Side-chain replacements in a nanobody against a bacterial helix-turn-helix protein

The target, a bacterial helix-turn-helix protein: MPAKIEIDPYILDTLMRDLVGHDHRPSAYLVYLALVADAVNGRSTLSHAELAGRTGLSKRAVQDALRHLAGRGLVIVTRTHRTEPAVVEPRFPWRERRGTSAG

The starting nanobody: EVQLLESGGGLVQPGGSLRLSCAASGRTFSISVMGWFRQAPGKGREFVATIWRSGDGTYYGDSVKGRFTISRDNSKNTAYLQMNSLRAEDTAVYYCAALRGWADDITNPEEYDYWGQGTQVTVSS

Computed backbone of the complex, before any changes:
């Protein structure tokens, strides 16, 4: 049976308007939702092909969406080495402290 | 913009220990990964260690695994490198580095967006 997924209301009430309306990037919003839904301990290992399958987007659109999300600080995409699978961490910048560093 | 400030370098005898610190300031939310590289005279920058902002993920270069430990204090936006069992071969300028949100190879210095000024570590008897 599928697990229940809880979604931060900011994603529905604010981020949707920001990414879809302001940025004109509905694909970025869809990919972000898929990543939040898949993440375990804050990380998702879905491949670009798996993300494409889940969102109904092409693999190129998924890549473009991930680049946009990374530029907006909404995901982190890293590989240990080029041949390793990517790990994607969705971020929630509205929750974090602003203008403060540990110094 | 992000500024990185290293501290903790110095002169130490073989077998000794040092603890390096790297404090990040500015737009630190954008930093996804912090790490350390080192450069000995006449050599390129060698990957030392990296730590992800979220979770407990760490990764070490083969030459330091088991001797060095990277850690971080997210409330201070600071990464630490505990260097134990130091050897003459560890002598180098150590650079703190950070990247924003996309890296296809975290061991490649060209992937990193921000760099500190470097701190000298010298292991000599």
């Amino acid at each position: 049976m599928p697990a229940k997924i809880e979604i931060d209301p900011y994603i529905l009430d604010t981020l949707m308007r920001d990414l879809v309306g302001h940025d004109h990037r509905p694909s970025a919003y869809l990919v972000y939702l898929a990543l939040v839904a898949d993440a375990v301990n804050g990380r998702s290992t879905l491949s670009h092909a798996e993300l494409a399958g889940r969102t109904g987007l092409s693999k190129r659109a998924v890549q473009d969406a991930l680049r946009h999300l990374a530029g907006r600080g909404l995901v982190i995409v890293t590989r240990t080495h080029r041949t390793e699978p990517a790990v994607v961490e969705p971020r929630f910048p509205w929750r974090e402290r602003r203008g403060t560093s540990a110094g | 913009e992000v500024q990185l400030l290293e501290s903790g370098g110095g002169l130490v005898q073989p077998g000794g220990s040092l603890r390096l610190s790297c404090a990040a300031s500015g737009r630190t939310f954008s930093i996804s990964v912090m790490g350390w590289f080192r450069q000995a005279p006449g050599k390129g920058r060698e990957f030392v260690a990296t730590i992800w902002r979220s979770g407990d993920g760490t990764y070490y270069g083969d030459s330091v695994k088991g001797r060095f430990t990277i850690s971080r204090d997210n409330s201070k936006n600071t990464a630490y490198l505990q260097m134990n069992s130091l050897r003459a071969e560890d002598t180098a300028v150590y650079y703190c580095a950070a990247l924003r949100g996309w890296a296809d190879d975290i061991t490649n210095p060209e992937e990193y967006d921000y760099w500190g000024q470097g701190t000298q570590v010298t292991v000599s008897s």

The site centres on a target strand, Val75 to Thr78, and the loop after it, Arg79 to Arg82. Around these lie the helical residues Leu66, Arg67 and Ala70, along with Arg43, Glu89 and Arg91. The nanobody's CDR3 runs along the strand and loop, with CDR1 and CDR2 alongside. Residues are numbered sequentially along each chain, not by an antibody scheme.

All structures and binding effects here are computed, not measured. Each step modifies the best design so far and is compared with it, and only improvements are kept.

Step 1. D104S is predicted to be very harmful. In CDR3, Asp104 forms a salt bridge with target Arg79 and a backbone hydrogen bond with Arg82. With serine, the nanobody has no reliable modelled pose. The carboxylate probably matters beside these arginines, and a small neutral hydroxyl cannot supply its charge.

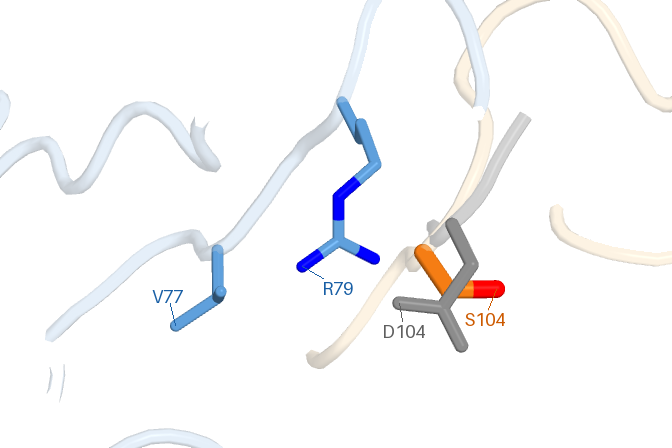
D104S near target Val77 and Arg79, with the old side chain gray, the new one orange and target residues blue. Dashes in these pictures mark polar contacts in a single prediction; the text follows the consensus of the predictions, so the two can differ.

Step 2. G55L/L99I/N108R is expected to be a stronger binder and becomes the best design so far. In CDR2, Gly55 has no stable contact, whereas leucine rests against target Arg43. In CDR3, Ile99 packs against target Thr78, which Leu99 only grazes, and Arg108 brings a like charge near target Arg82 where asparagine had no lasting partner. Nanobody Phe29 also gains a backbone hydrogen bond to target Arg91. Added packing may outweigh the repulsion, but no single replacement can be credited.

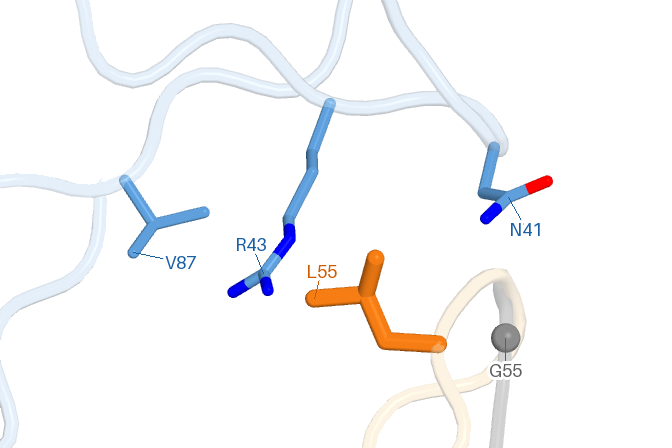
G55L with target Asn41, Arg43 and Val87.

Step 3. W52S/S54R/A103N is expected to hurt badly. Beforehand, Trp52 in CDR2 hydrogen-bonds to target Thr78, Ser54 brushes Asn41 and Glu89, and Ala103 in CDR3 pairs its backbone with Val77 and Arg79. The variant finds no convincing placement. Loss of the indole, extra positive charge and crowding at the strand are all plausible causes.

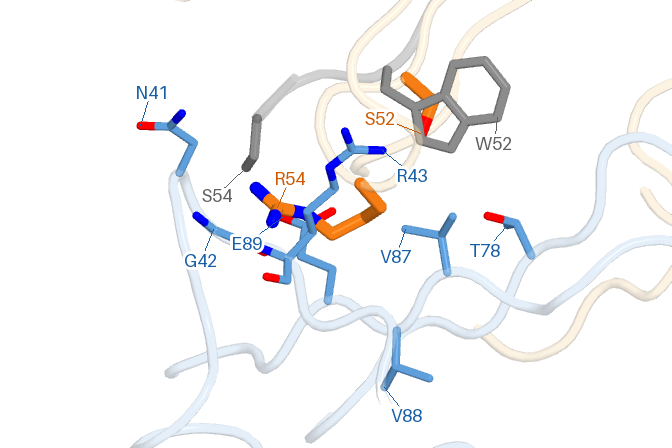
S54R and W52S overlaid on the earlier pose, near target Arg43, Thr78 and Glu89.

Step 4. L55F/Y59T/D104Y is expected to be a much weaker binder. It alters the leucine lying on target Arg43, the CDR2 tyrosine that packs on Thr80 and hydrogen-bonds to His81, and the aspartate paired with Arg79. No dependable pose remains. Losing the carboxylate could suffice, as step 1 suggests, though the other two replacements may contribute.

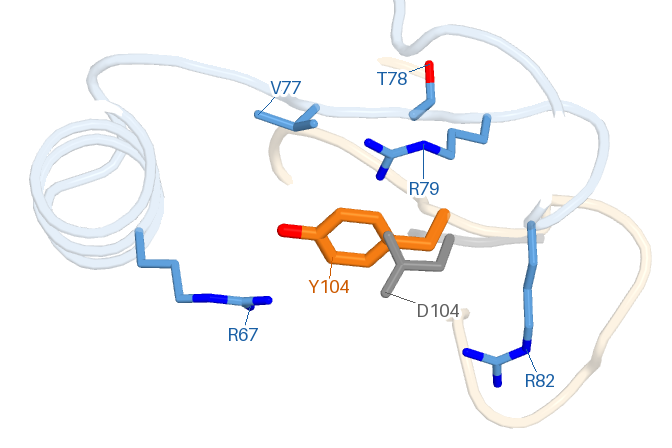
D104Y overlaid on the earlier pose, near target Arg67, Arg79 and Arg82.

Step 5. The prediction for W102F/A103E/I106Y is that it does great harm. All three sit in CDR3: Trp102 lies against target Leu66, Arg67, Ala70 and Val77, Ala103 bonds to the backbone of Val77 and Arg79, and Ile106 covers Thr78 and Thr80. The complex can no longer be modelled with confidence. A smaller ring and two larger neighbours may spoil a close fit, but their effects cannot be separated.

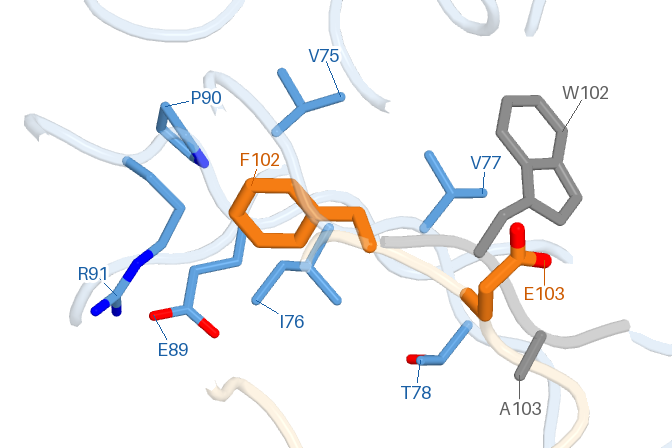
W102F and A103E overlaid on the earlier pose, beside target Val75 to Thr78.

Step 6. F29I is expected to be a weaker binder. Phe29, in CDR1, packs against target Glu96 and makes a backbone hydrogen bond to Arg91. Isoleucine keeps the packing but loses the bond. Since the bond involves backbone, the branched side chain may act indirectly, by shifting the loop.

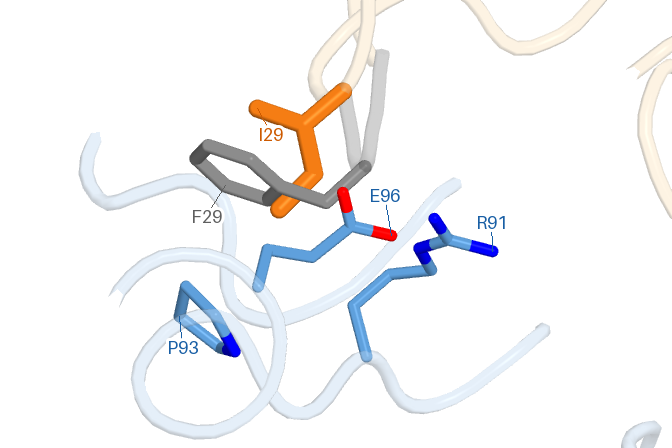
F29I with target Arg91, Pro93 and Glu96.

Step 7. G101S is predicted to be helpful and is carried forward. Serine keeps this CDR3 position's backbone hydrogen bond to target Val77 and adds packing against Ala70, although nanobody Phe29 loses touch with Glu96. A small side chain probably fills space that glycine leaves empty, and may also make the loop less flexible.

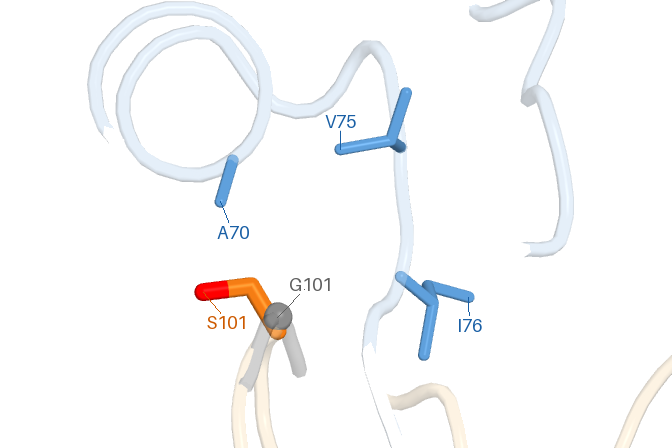
G101S with target Ala70, Val75 and Ile76.

Step 8. D105P is expected to hurt severely. Asp105, in CDR3, rests against target His81, and with proline there the pose becomes uncertain. Proline removes the carboxylate and constrains the backbone between two residues that hydrogen-bond to the target loop. Either change could disturb that pairing.

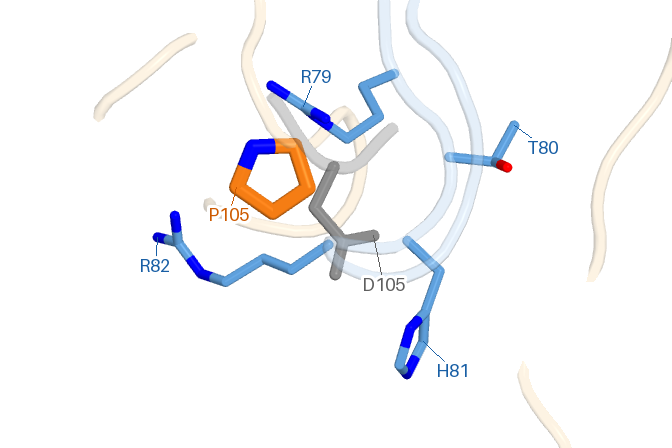
D105P with target Arg79 to Arg82.

Step 9. With D105F, the nanobody is expected to be a far weaker binder. An aromatic ring might in principle stack on target His81, where the aspartate packs, yet no credible pose emerges. The position seems to need something other than added surface.

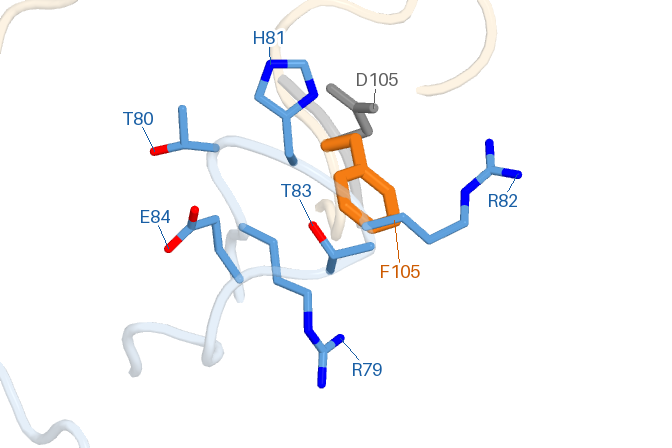
D105F overlaid on the earlier pose, beside target Arg79 to Glu84.

Step 10. D105Q is predicted to be strongly harmful. Glutamine still packs on target His81, and nanobody Asp104 gains a salt bridge to Arg67. However, nanobody Ile106 loses its backbone hydrogen bond to target Thr80, and Thr107 loses contact with His81. The longer, neutral side chain appears to unsettle the neighbouring stretch of CDR3.

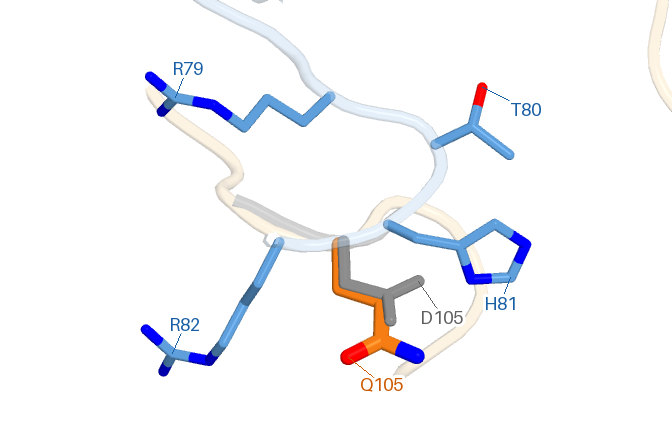
D105Q with target Arg79 to Arg82.

Step 11. Y59M is expected to hurt. At this stage Tyr59 packs on target Thr80, while methionine touches both Thr80 and His81. Nanobody Phe29 also regains target Glu96, and Asp104 bridges to Arg67. These added contacts do not explain the decline. A rigid ring may simply suit this surface better than a flexible chain.

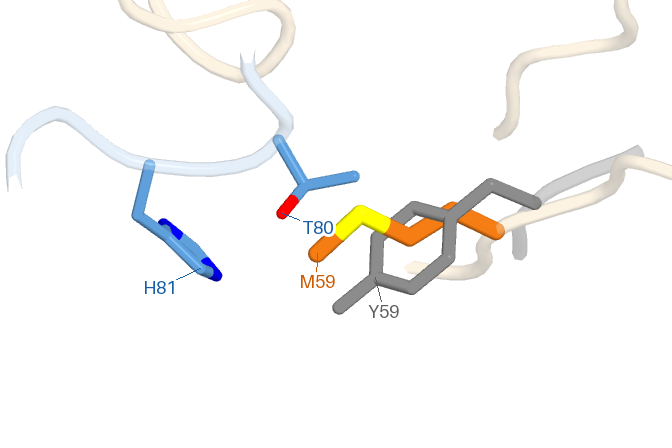
Y59M with target Thr80 and His81.

Step 12. D56N is expected to help, and it joins the best design so far. Asp56, in CDR2, only skims target Arg43, and asparagine has no persistent contact. The differences lie elsewhere: nanobody Phe29 packs on target Glu96, Asp104 gains a salt bridge to Arg67, and Ser32 replaces Ser54 as the hydrogen-bond partner of Glu89. The benefit seems indirect, and its cause is unclear, since the first two gains also appear in step 11.

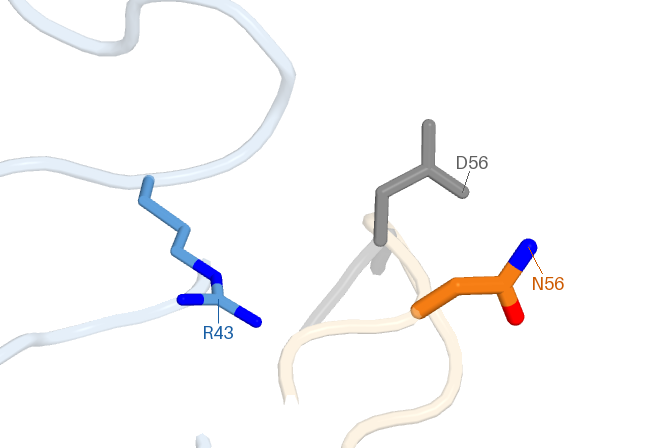
D56N with target Arg43.

Step 13. W102G is expected to be a much weaker binder. The indole of Trp102 spans target Leu66, Arg67, Ala70 and Val77, and glycine leaves the nanobody without a trustworthy pose. This single replacement suggests that the ring is a hydrophobic anchor between the target's helix and strand.

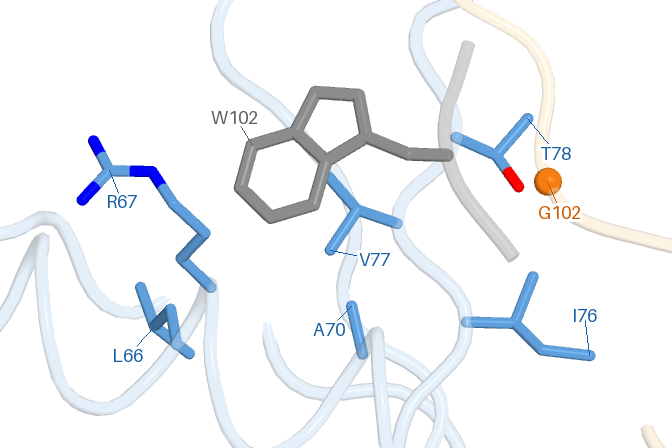
W102G with target Leu66, Arg67, Ala70 and Val77.

Step 14. D105E is predicted to be very harmful. Glutamate retains the charge and the packing on target His81, and even adds a salt bridge to Arg82, so the contacts do not account for the result. Aspartate's short reach may hold its carboxylate where it supports the shape of CDR3, an inference that fits the other replacements here too.

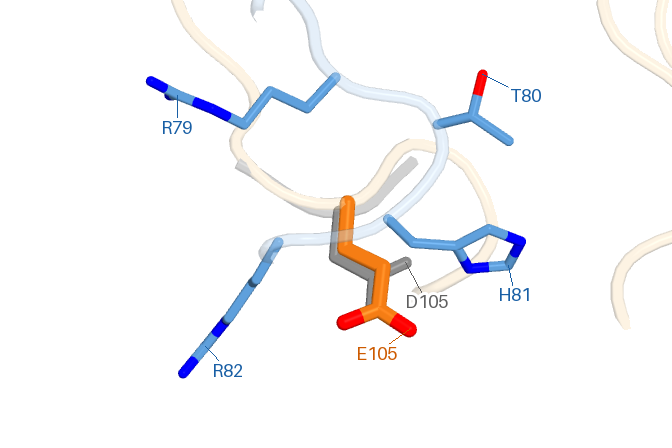
D105E with target Arg79 to Arg82.

Step 15. I106E is expected to hurt greatly. Ile106 packs on target Thr78 and Thr80 while its backbone bonds to Arg79 and Thr80. Glutamate yields no settled pose. Although arginines are nearby, this side chain faces threonines, where a partly buried charge is probably a poor substitute for hydrocarbon.

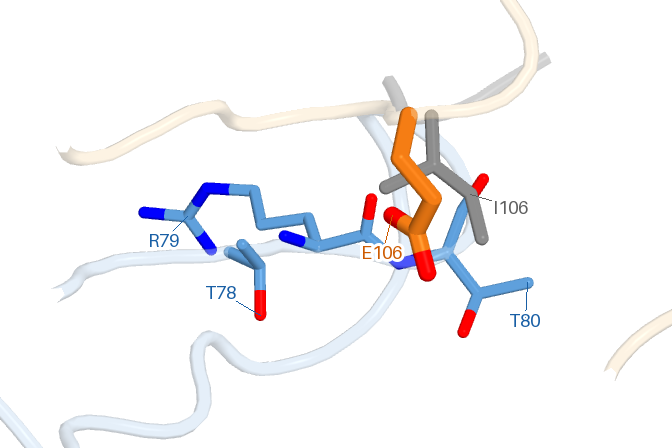
I106E overlaid on the earlier pose, with target Thr78, Arg79 and Thr80.

Step 16. S54Y/A103D/D105Q is expected to give a far weaker binder. Ser54 lightly touches target Arg43 and Glu89, Ala103 pairs with the backbone of Val77 and Arg79, and Asp105 rests on His81. The variant cannot be placed reliably. D105Q alone is predicted to be damaging in step 10, so little can be concluded about the other two.

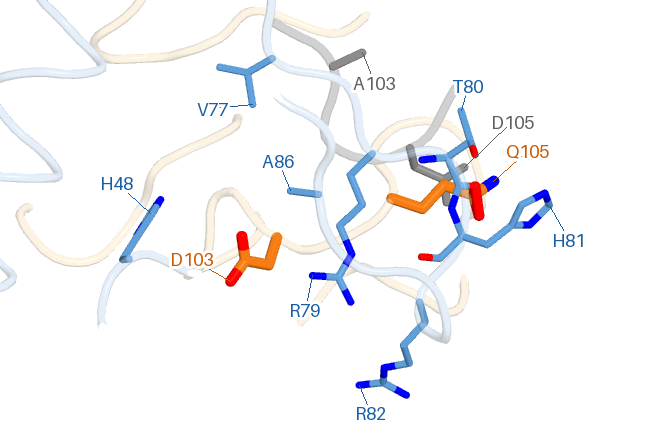
D105Q and A103D near target Val77 and Arg79 to Arg82.

Step 17. S101I is predicted to be highly harmful. Like serine, isoleucine packs on target Ala70 and keeps the backbone bond to Val77, but nanobody Ser32 loses its hydrogen bond to Glu89. So small a change in contacts hardly explains so large a decline. The space may accommodate serine yet be too tight for a bulky, branched group.

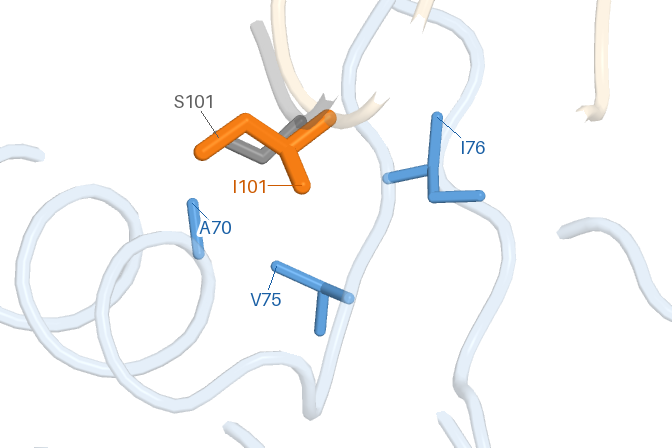
S101I with target Ala70, Val75 and Ile76.

Step 18. D105L is expected to hurt badly. Leucine branches at the same carbon as aspartate but is nonpolar, and placing it where Asp105 meets target His81 leaves no well-defined pose. Similar shape is apparently no more sufficient than similar charge.

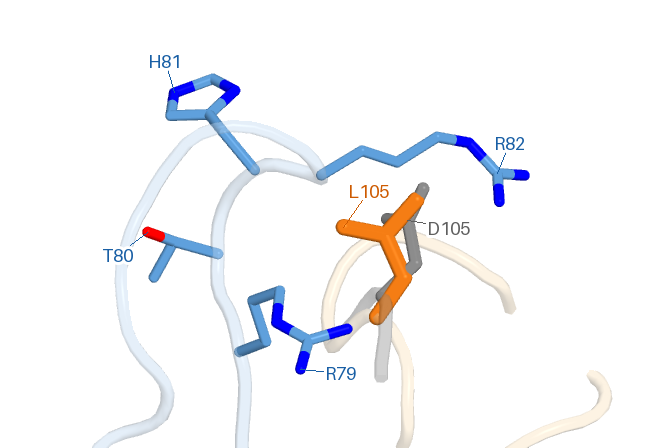
D105L with target Arg79 to Arg82.

The best design overall comes from step 12 and carries G55L/D56N/L99I/G101S/N108R. It is predicted to be a much stronger binder than the starting nanobody, although its modelled interface is only moderately confident.

The final sequence: EVQLLESGGGLVQPGGSLRLSCAASGRTFSISVMGWFRQAPGKGREFVATIWRSLNGTYYGDSVKGRFTISRDNSKNTAYLQMNSLRAEDTAVYYCAAIRSWADDITRPEEYDYWGQGTQVTVSS

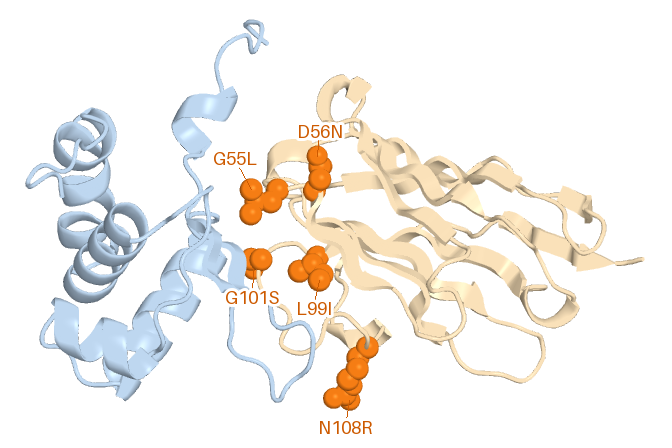
The final complex, with the target pale blue, the nanobody pale orange and side chains that differ from the start as orange spheres.

Against this target, the predictions favor a CDR3 that pairs its backbone with target Val77 to Arg82 through nanobody positions 101 to 106. They favor a small serine at 101 beside target Ala70, tryptophan at 102 between helix and strand, aspartate at 104 among Arg67, Arg79 and Arg82, aspartate specifically at 105 against His81, and hydrophobic isoleucine at 106 over Thr78 and Thr80. Outside CDR3, they prefer aromatic residues at 29 and 59, and asparagine over aspartate at 56. Leu55, Ile99 and Arg108 are supported only as a group, while Trp52 and Ala103 make contacts worth preserving but are never varied alone.

The predictions argue against bulk at 101, removing the ring at 102, neutralizing 104, charging 106, and every substitute tried at 105. An extra salt bridge to the target's arginines is not, by itself, a sign of better predicted binding.